# Reading a helical minibinder against holo-[acyl-carrier-protein] synthase

## The surface being covered

The target is holo-[acyl-carrier-protein] synthase from an unclassified Candidatus Omnitrophota bacterium, an enzyme that loads acyl carrier protein with its phosphopantetheine arm. The patch that the binder covers is built mainly on the target's helical stretch from Arg14 to Val30. Four arginines (Arg14, Arg21, Arg25, Arg29) give it positive charge, while Met15, Ala17, Ala18, Trp22 and Leu26 offer greasy surface between them. Around this lie Phe76, Glu80, Lys84 and Trp97, also in helices, and a strand running from Ile7 to Glu11.

Target: MHLTTGIDLVEVKRMKAAVERWGERLLNRVFTPQEIEYSTRGASFYPLRNPRRRRGIPETCGVSSNMVYQHLAGRFAAKEATIKCLGEEIKQRPMAWKDIEIVNNSEGKPEIRFNQKKRRNKKRISLTISHTKDYAVAQAIAYS

The binder is a 64-residue minibinder with three helices. Helix 1 supplies most of the contacts, the loop after it meets the target's strand, and helix 3 reaches Arg21 and Trp22.

Starting binder: SPEDSMDELLDQAFQVFLGNDDIPKKEKKKRARKVLKKIKKFRKKYGKEQDFSKAESALREVLQ

The two are predicted to dock like this:
């Protein structure tokens, strides 16, 4: 019997800074459309730029609510914890962040959906996410 | 392909900047230096047309 674990900690202010810096480029690279929709429900993304002060290049976006960054940080931490948890499997078959989708079940509990169709022999993975204003933490436990 | 290598370097910059606050700061800084070195090698091989300025700035913030 083999049990492996992974943990990751993400500072919410670092997630905010990353979104402000890269905007949709980062969001679309890391998160699925469903994850973005979940994290931003009930909030609005605002451009950080004033169009009249723009230099012809769109600025990054931000939101007025820190909760959005907490949700995004939580999902990123979960993806990273899962990658660490899978260790040797990842070295043999690297996974993109979007291949590890966090979805909430009917009870609101976060679970992992693997978006790679060829991954047949999936370990069972238990996931826990927690966050505050300041940081998000996720732990993944894989078990075969 | 150079485009795949650029995306991979950008991913590495994202990972260093965003993740791994569970590890010692010294190790996180070491990872930041490694990615900066890879970006420098990439620019020498493929030229200045590749824009990594935001990634480099973020990685230098990790080094502070």
């Amino acid at each position: 019997m083999h049990l492996t674990t992974g943990i990751d900690l993400v500072e919410v202010k670092r997630m905010k800074a990353a979104v402000e810096r890269w905007g949709e480029r980062l969001l679309n690279r890391v998160f699925t459309p469903q994850e973005i929709e979940y994290s931003t429900r009930g909030a609005s993304f605002y451009p950080l730029r004033n169009p009249r002060r723009r230099r012809g290049i769109p600025e990054t976006c931000g939101v007025s609510s820190n909760m959005v960054y907490q949700h995004l940080a939580g999902r990123f931490a979960a993806k990273e914890a899962t990658i660490k948890c899978l260790g040797e499997e990842i070295k043999q078959r690297p996974m993109a962040w979007k291949d590890i989708e966090i979805v909430n079940n009917s009870e609101g509990k976060p679970e992992i959906r693997f978006n790679q169709k060829k991954r047949r022999n999936k370990k069972r993975i238990s996931l826990t996410i927690s966050h505050t204003k300041d940081y998000a933490v996720a732990q993944a436990i894989a078990y075969s | 392909s150079p485009e795949d290598s650029m995306d991979e370097l950008l991913d590495q910059a994202f990972q260093v900047f965003l993740g791994n606050d569970d590890i010692p700061k010294k190790e996180k800084k070491k990872r930041a230096r490694k990615v900066l070195k890879k970006i420098k090698k990439f620019r020498k091989k493929y030229g200045k047309e590749q824009d990594f300025s935001k990634a480099e700035s973020a990685l230098r913030e990790v080094l502070q």

The structures and the verdicts here are all computed, and no experiment stands behind them. Each step starts from the parent sequence, meaning the best design so far, and a substitution is carried forward only if the prediction improves.

## The loop, helix 1 and helix 3

The first step is p.Asp21Met, in the loop after helix 1. What p.Asp21Met does, basically, is boost predicted binding, and it joins the parent sequence. In the starting model, the binder's Asp21 pairs backbone to backbone with the target's Leu9, and its side chain hydrogen-bonds to the backbone of Glu11, whose negative charge sits close by. Met21 instead lies against Leu9, Val10, Glu11 and Tyr135. A plausible reason is that an uncharged side chain relieves the repulsion from Glu11 and adds nonpolar contact.

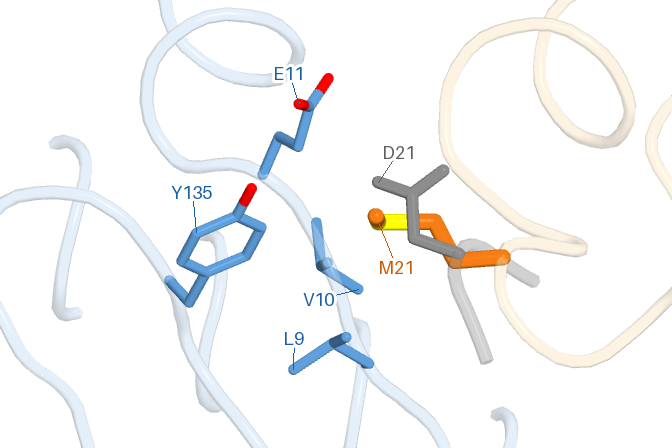
The substitution p.Asp21Met, with the old side chain in gray, the new one in orange and the target's Leu9, Val10, Glu11 and Tyr135 in blue. Throughout, dashed lines are the polar contacts of just the one model drawn; the discussion ignores those that don't recur across predictions.

The next step moves to the target-facing side of helix 1. Record for p.Phe17Tyr. Predicted outcome: no change in affinity. The parent sequence stays as it is. Phe17 rests against the target's Arg14, Ala17 and Ala18, and its backbone hydrogen-bonds to Arg14. Tyr17 keeps all of this and adds contact with Trp22. The two rings are similar in size, so a near-tie is unsurprising.

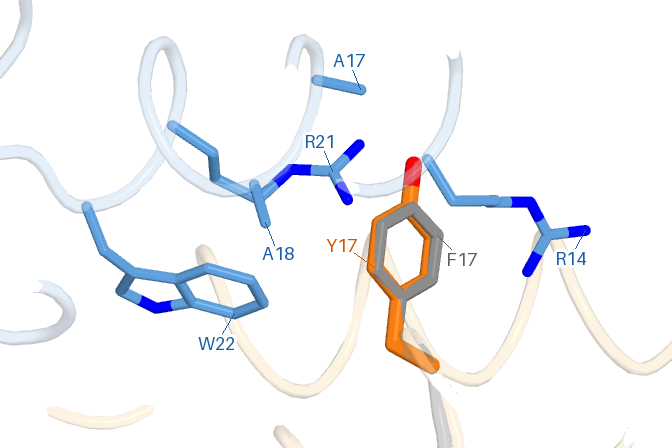
The substitution p.Phe17Tyr beside the target's Arg14, Ala17, Ala18, Arg21 and Trp22.

Now helix 3, with p.Lys54Tyr. Assessed p.Lys54Tyr; the binder is predicted to underperform the parent sequence by a wide margin, so the substitution is dropped. The binder's Lys54 lies along Trp22 and uses its side chain to hydrogen-bond to the backbone of Arg21. Tyr54 touches both Arg21 and Trp22 but loses that hydrogen bond, and the binder's Leu10 comes away from Arg25. The lost bond may contribute, yet the contacts alone don't account for so large a drop.

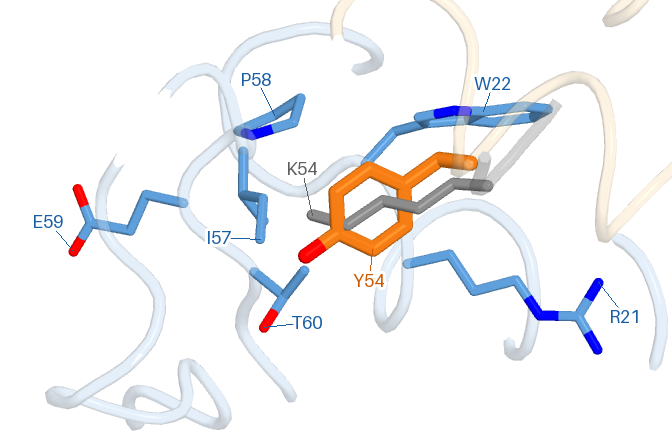
The substitution p.Lys54Tyr, drawn with the target's Arg21, Trp22, Ile57, Pro58, Glu59 and Thr60.

## Helix 1 against the arginine-rich helix

This step pairs p.Phe14Trp with p.Phe17Tyr. What the pair does, basically, is boost predicted binding, and both substitutions enter the parent sequence. Phe14 already sits among the target's Trp22, Leu26, Arg29 and Trp97; Trp14 keeps those neighbors and adds Arg25. Tyr17 gives up Ala17 and Ala18 but gains a hydrogen bond to Arg21. On helix 3, Ala58 loses its contacts with Arg21 and Trp22. Since p.Phe17Tyr alone makes no difference on this same parent, the gain probably comes from Trp14, whose larger aromatic surface suits a site lined with aromatic and arginine side chains.

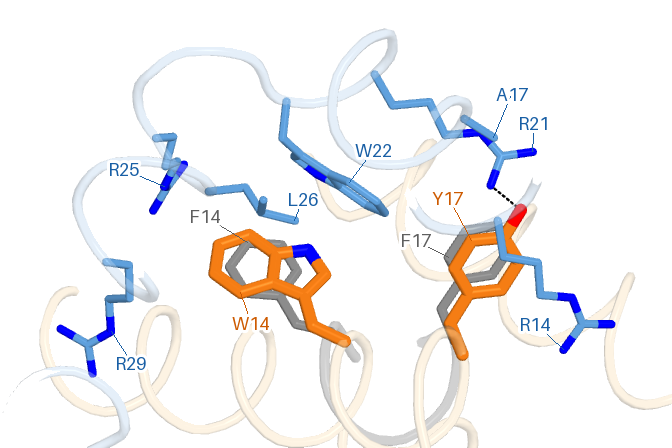
The substitutions p.Phe14Trp and p.Phe17Tyr, with the target's Arg14, Ala17, Arg21, Trp22, Arg25, Leu26 and Arg29.

Two more helix 1 positions change together: p.Met6Tyr and p.Leu18Val. Record for p.Met6Tyr with p.Leu18Val. Predicted outcome: no change in affinity. Neither is kept. Met6 rests on the target's Arg25, whereas Tyr6 makes only faint contact with it. Leu18 fills a pocket formed by Arg14, Met15, Ala18 and Phe76; the smaller Val18 reaches only Met15 and Phe76. Nearby, Trp14 trades Trp97 for Val30, and Tyr17 trades its Arg21 hydrogen bond for contact with Ala17. The trimmed contacts may be offset elsewhere, but the pair can't show which substitution does what.

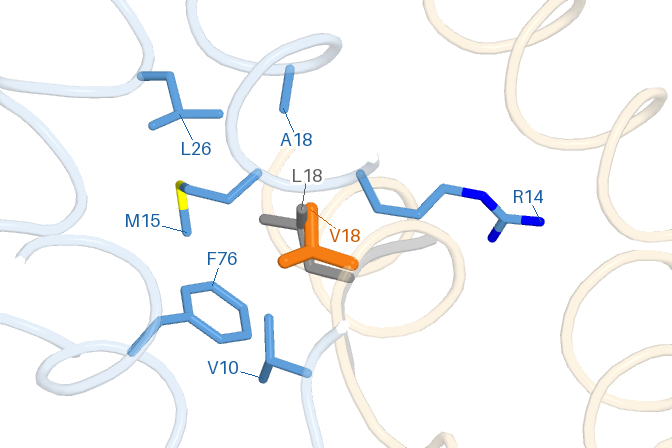
The substitution p.Leu18Val, with the target's Val10, Arg14, Met15, Ala18, Leu26 and Phe76.

The following step joins p.Leu10Gln on helix 1 to p.Lys54Val on helix 3. Assessed p.Leu10Gln with p.Lys54Val; the binder is predicted to fall far below the parent sequence, which remains unchanged. Leu10 lies against the target's Arg25, while Gln10 shifts to Arg29, with a hydrogen bond and direct contact. Val54 touches Trp22 and Arg25 but has no polar group to replace the lysine's hydrogen bond to the backbone of Arg21. Trp14 also loses Arg25 and Trp97, and Tyr17 loses its hydrogen bond to Arg21. The disturbance is broad, and its cause can't be assigned to either substitution.

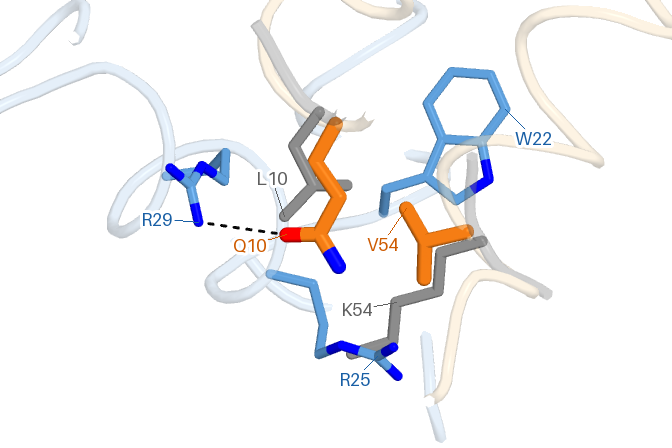
The substitutions p.Leu10Gln and p.Lys54Val near the target's Trp22, Arg25 and Arg29, with the old binder laid onto the new pose.

Next come p.Tyr17Phe and p.Lys54Phe. What this pair does, basically, is sharply reduce predicted binding, and the parent sequence stands. Phe17 touches the target's Arg14, Ala18 and Trp22 but loses the hydrogen bond to Arg21, along with its backbone bond to Arg14. Phe54 lies on Trp22 and Arg25, and only its backbone now makes a hydrogen bond, to Trp22. Leu10 loses Arg25, and Trp14 loses both Arg25 and Arg29. Phenylalanine and tyrosine score alike at position 17 in an earlier parent, so position 54 is the likelier source of trouble, though the pair doesn't prove it.

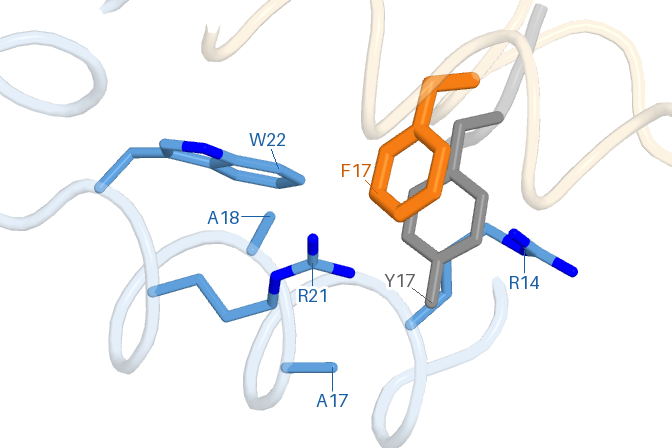
The substitution p.Tyr17Phe, with the target's Arg14, Ala17, Ala18, Arg21 and Trp22.

## The end of helix 1 and its acidic edge

This step combines p.Gly19His, in the loop, with p.Val62Tyr, on helix 3. Record for p.Gly19His with p.Val62Tyr. Predicted outcome: loss of affinity. Neither is adopted. Gly19 makes only slight contact with the target, whereas His19 hydrogen-bonds to Asp8 and Glu80 and lies against Phe76. Position 62 merely grazes Arg14 before and after. The new histidine contacts look favorable, so they don't explain the loss. One possible cost is nearby: the backbone hydrogen bonds from Tyr17 to Arg14 and from Asn20 to Asp8 both disappear.

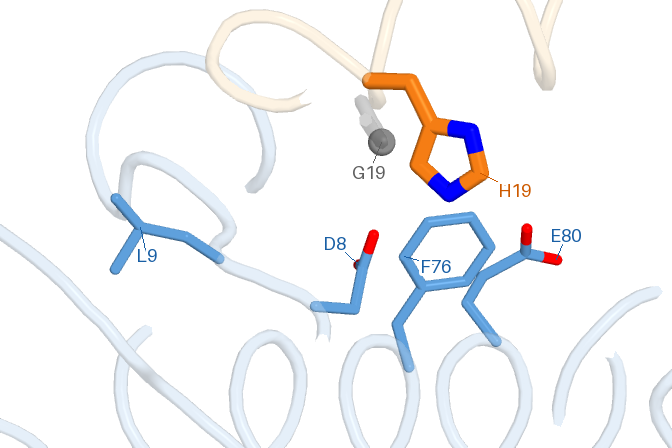
The substitution p.Gly19His, with the target's Asp8, Leu9, Phe76 and Glu80.

At the start of helix 1, the step is p.Asp7Tyr. Assessed p.Asp7Tyr; the binder is predicted to underperform the parent sequence, and Asp7 stays. In the parent, this aspartate forms salt bridges with the target's Arg25 and Arg29. Tyr7 still lies against both arginines but carries no negative charge to pair with them, which is the likely reason for the loss.

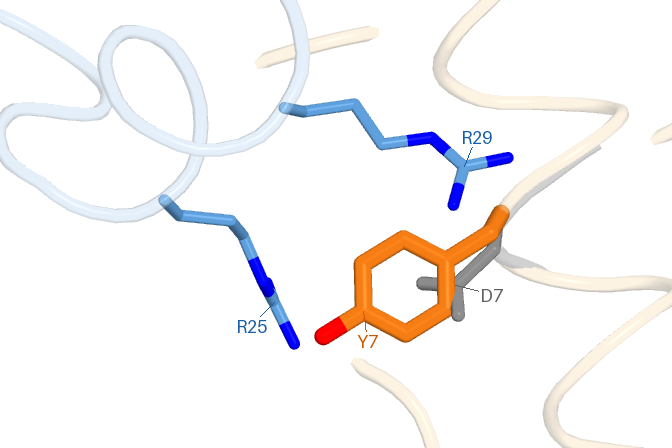
The substitution p.Asp7Tyr beside the target's Arg25 and Arg29.

The same position changes again, now with a loop partner: p.Asp7Gln and p.Asn20Gln. What the pair does, basically, is leave predicted binding as it was, so the parent sequence is kept. Gln7 gives up the salt bridges but hydrogen-bonds to the target's Arg25 and rests on Arg29. Gln20 has only faint contact with Asp8, losing the backbone bond there and the asparagine's hydrogen bond to Lys84. Met21 also loses Val10 and Tyr135. A neutral polar side chain may serve at position 7 where tyrosine does not, although the second substitution blurs the comparison.

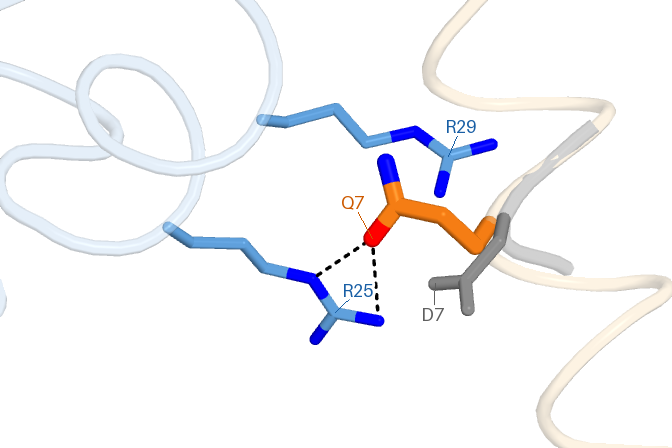
The substitution p.Asp7Gln, with the target's Arg25 and Arg29.

A smaller change follows, p.Ser5Thr, near the start of helix 1. Record for p.Ser5Thr. Predicted outcome: no change in affinity. The parent sequence is untouched. Neither the serine nor the threonine has a steady contact with the target, so a similar small polar residue has little to alter.

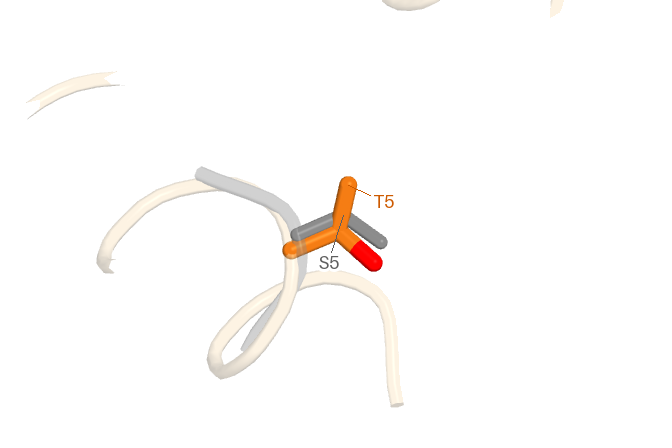
The substitution p.Ser5Thr, with no target residue close enough to be drawn.

One turn past Asp7 sits Asp11, and the step is p.Asp11Glu. Assessed p.Asp11Glu; the binder is predicted to perform like the parent sequence, so the aspartate remains. Both side chains form a salt bridge with the target's Arg29 and lie against Trp97. The negative charge is preserved, and that seems to be enough.

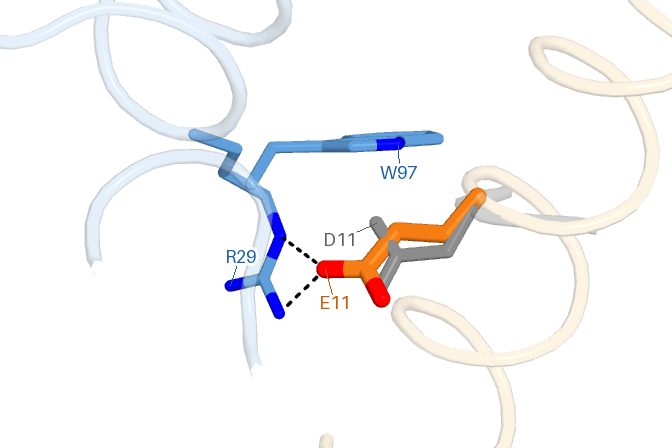
The substitution p.Asp11Glu, with the target's Arg29 and Trp97.

## The loops, helix 3 and the center of helix 1

Position 21 returns in p.Met21Gly, paired with p.Gln50Tyr in the loop before helix 3. What the pair does, basically, is boost predicted binding, and both substitutions join the parent sequence. Met21 touches the target's Leu9, Val10, Glu11 and Tyr135; Gly21 keeps only the backbone-to-backbone hydrogen bond with Leu9. Residue 50 has no steady target contact as glutamine or as tyrosine. The contacts therefore don't explain the gain, and neither substitution can claim it.

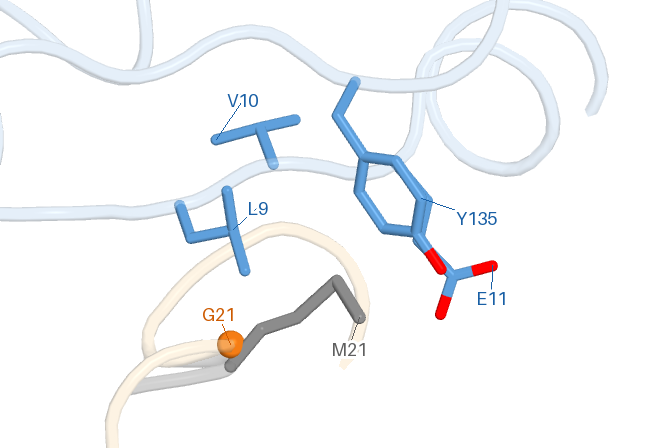
The substitution p.Met21Gly, with the target's Leu9, Val10, Glu11 and Tyr135.

On helix 3, p.Ala55Ile and p.Glu61Arg are made together. Record for p.Ala55Ile with p.Glu61Arg. Predicted outcome: loss of affinity. The parent sequence is retained. Ile55 gains firmer contact with the target's Trp22, but position 61 exchanges a salt bridge with Arg21 for an arginine that only grazes Arg14 and Arg21. Tyr17 loses its hydrogen bond to Arg21 as well. Placing positive charge beside positive charge is the likelier problem, though the pair leaves this unproven.

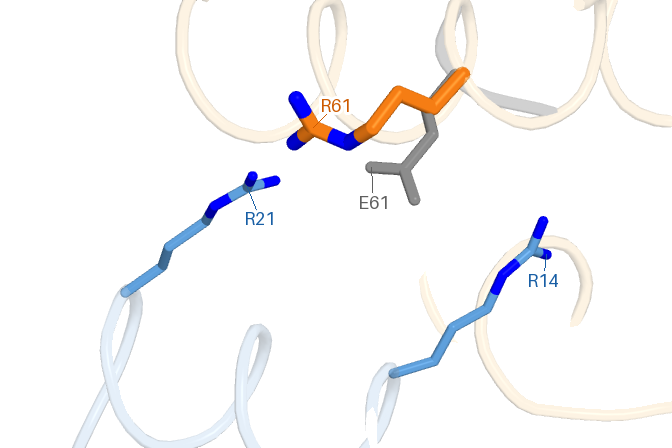
The substitution p.Glu61Arg, with the target's Arg14 and Arg21.

Back in the middle of helix 1, the step is p.Trp14Met with p.Gln15Glu. Assessed p.Trp14Met with p.Gln15Glu; the binder is predicted to do far worse than the parent sequence, and both are rejected. Met14 keeps the target's Trp22, Arg25 and Trp97 but loses Leu26 and Arg29. Gln15 hydrogen-bonds to Glu80, while Glu15 brings a second negative charge up to it. Helix 3 gains some contacts with Arg21 and Trp22, but Asp7 loses its salt bridge with Arg29. Lost aromatic surface and new repulsion both fit the result, and their shares can't be separated.

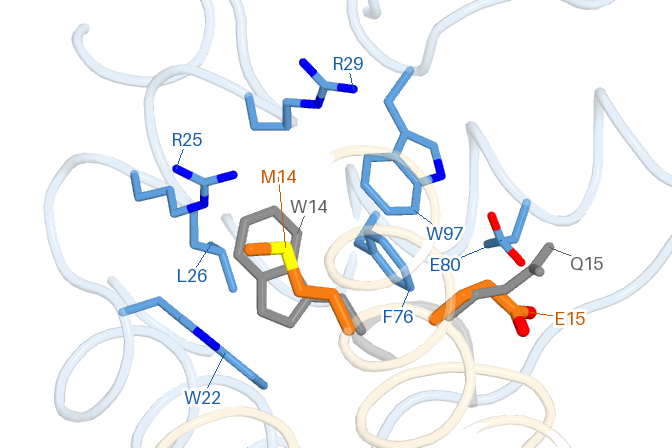
The substitutions p.Trp14Met and p.Gln15Glu, with the target's Trp22, Arg25, Leu26, Arg29, Phe76, Glu80 and Trp97.

Another step joins p.Asp22Tyr in the loop to p.Lys54Leu on helix 3. What the pair does, basically, is leave predicted binding as it was, and the parent sequence does not change. Asp22 forms a salt bridge with the target's Lys84 but sits near the like-charged Asp8. Tyr22 hydrogen-bonds to Lys84 and lies against Ile7 and Leu9. Leu54 keeps contact with Arg21 and Trp22 without the lysine's hydrogen bond. That bond is thus not indispensable here, though Tyr22 may be compensating for its loss.

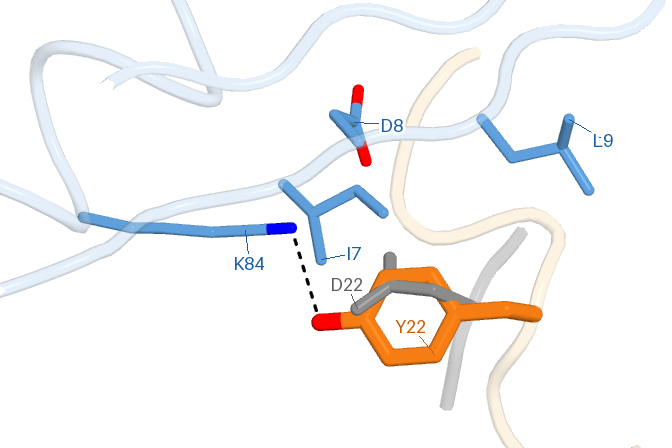
The substitution p.Asp22Tyr, with the target's Ile7, Asp8, Leu9 and Lys84.

## The finished interface

The best design is the parent sequence as it stands after p.Met21Gly and p.Gln50Tyr. It differs from the starting binder at four positions, carrying Trp14, Tyr17, Gly21 and Tyr50, and it is predicted to be far better than that start.

Final binder: SPEDSMDELLDQAWQVYLGNGDIPKKEKKKRARKVLKKIKKFRKKYGKEYDFSKAESALREVLQ

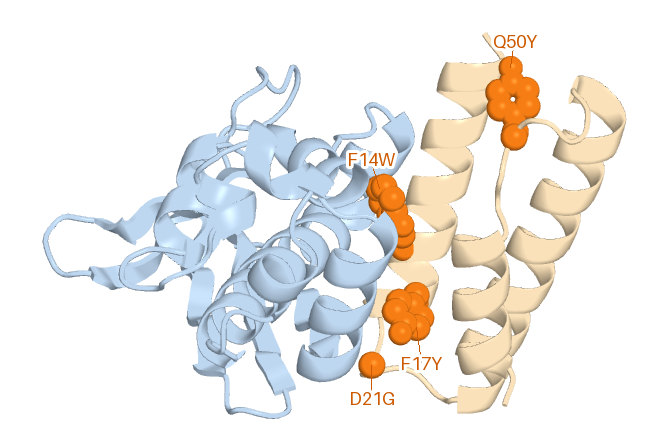
The whole final complex, with the target in pale blue, the binder in pale orange and the side chains that differ from the start shown as orange spheres.

## What this target wants from a binder

The predictions favor a helix 1 that sets a broad aromatic residue at position 14, among the target's Trp22, Arg25, Leu26, Arg29 and Trp97. Tryptophan looks best there, and methionine appears in a pair that fails badly. Position 17 accepts either phenylalanine or tyrosine, and position 18 holds a nonpolar side chain in every version tried.

Along the edge facing Arg25 and Arg29, the predictions favor acidic or polar side chains. Position 11 works with either acid, while position 7 does well with aspartate, possibly with glutamine, and poorly with tyrosine. Glu61 plays a similar part opposite Arg21, and an arginine there looks unwise. Near Glu80, a neutral residue at position 15 seems safer than another acid.

Position 54 calls for caution. Lysine is the reference choice; tyrosine alone is strongly disfavored, and valine and phenylalanine appear only in pairs that fail. Leucine is tolerated beside Tyr22, so a long, flexible side chain may matter more than the charge.

In the loop, aspartate at position 21 is less favored than methionine, and glycine arrives with a further gain that it shares with Tyr50. Position 22 can carry aspartate or, with Leu54 present, tyrosine, both of which engage Lys84. The wider lesson is that added contacts don't guarantee a better prediction: His19 and Ile55 both gain them in designs that get worse, while Gly21 loses them in one that improves.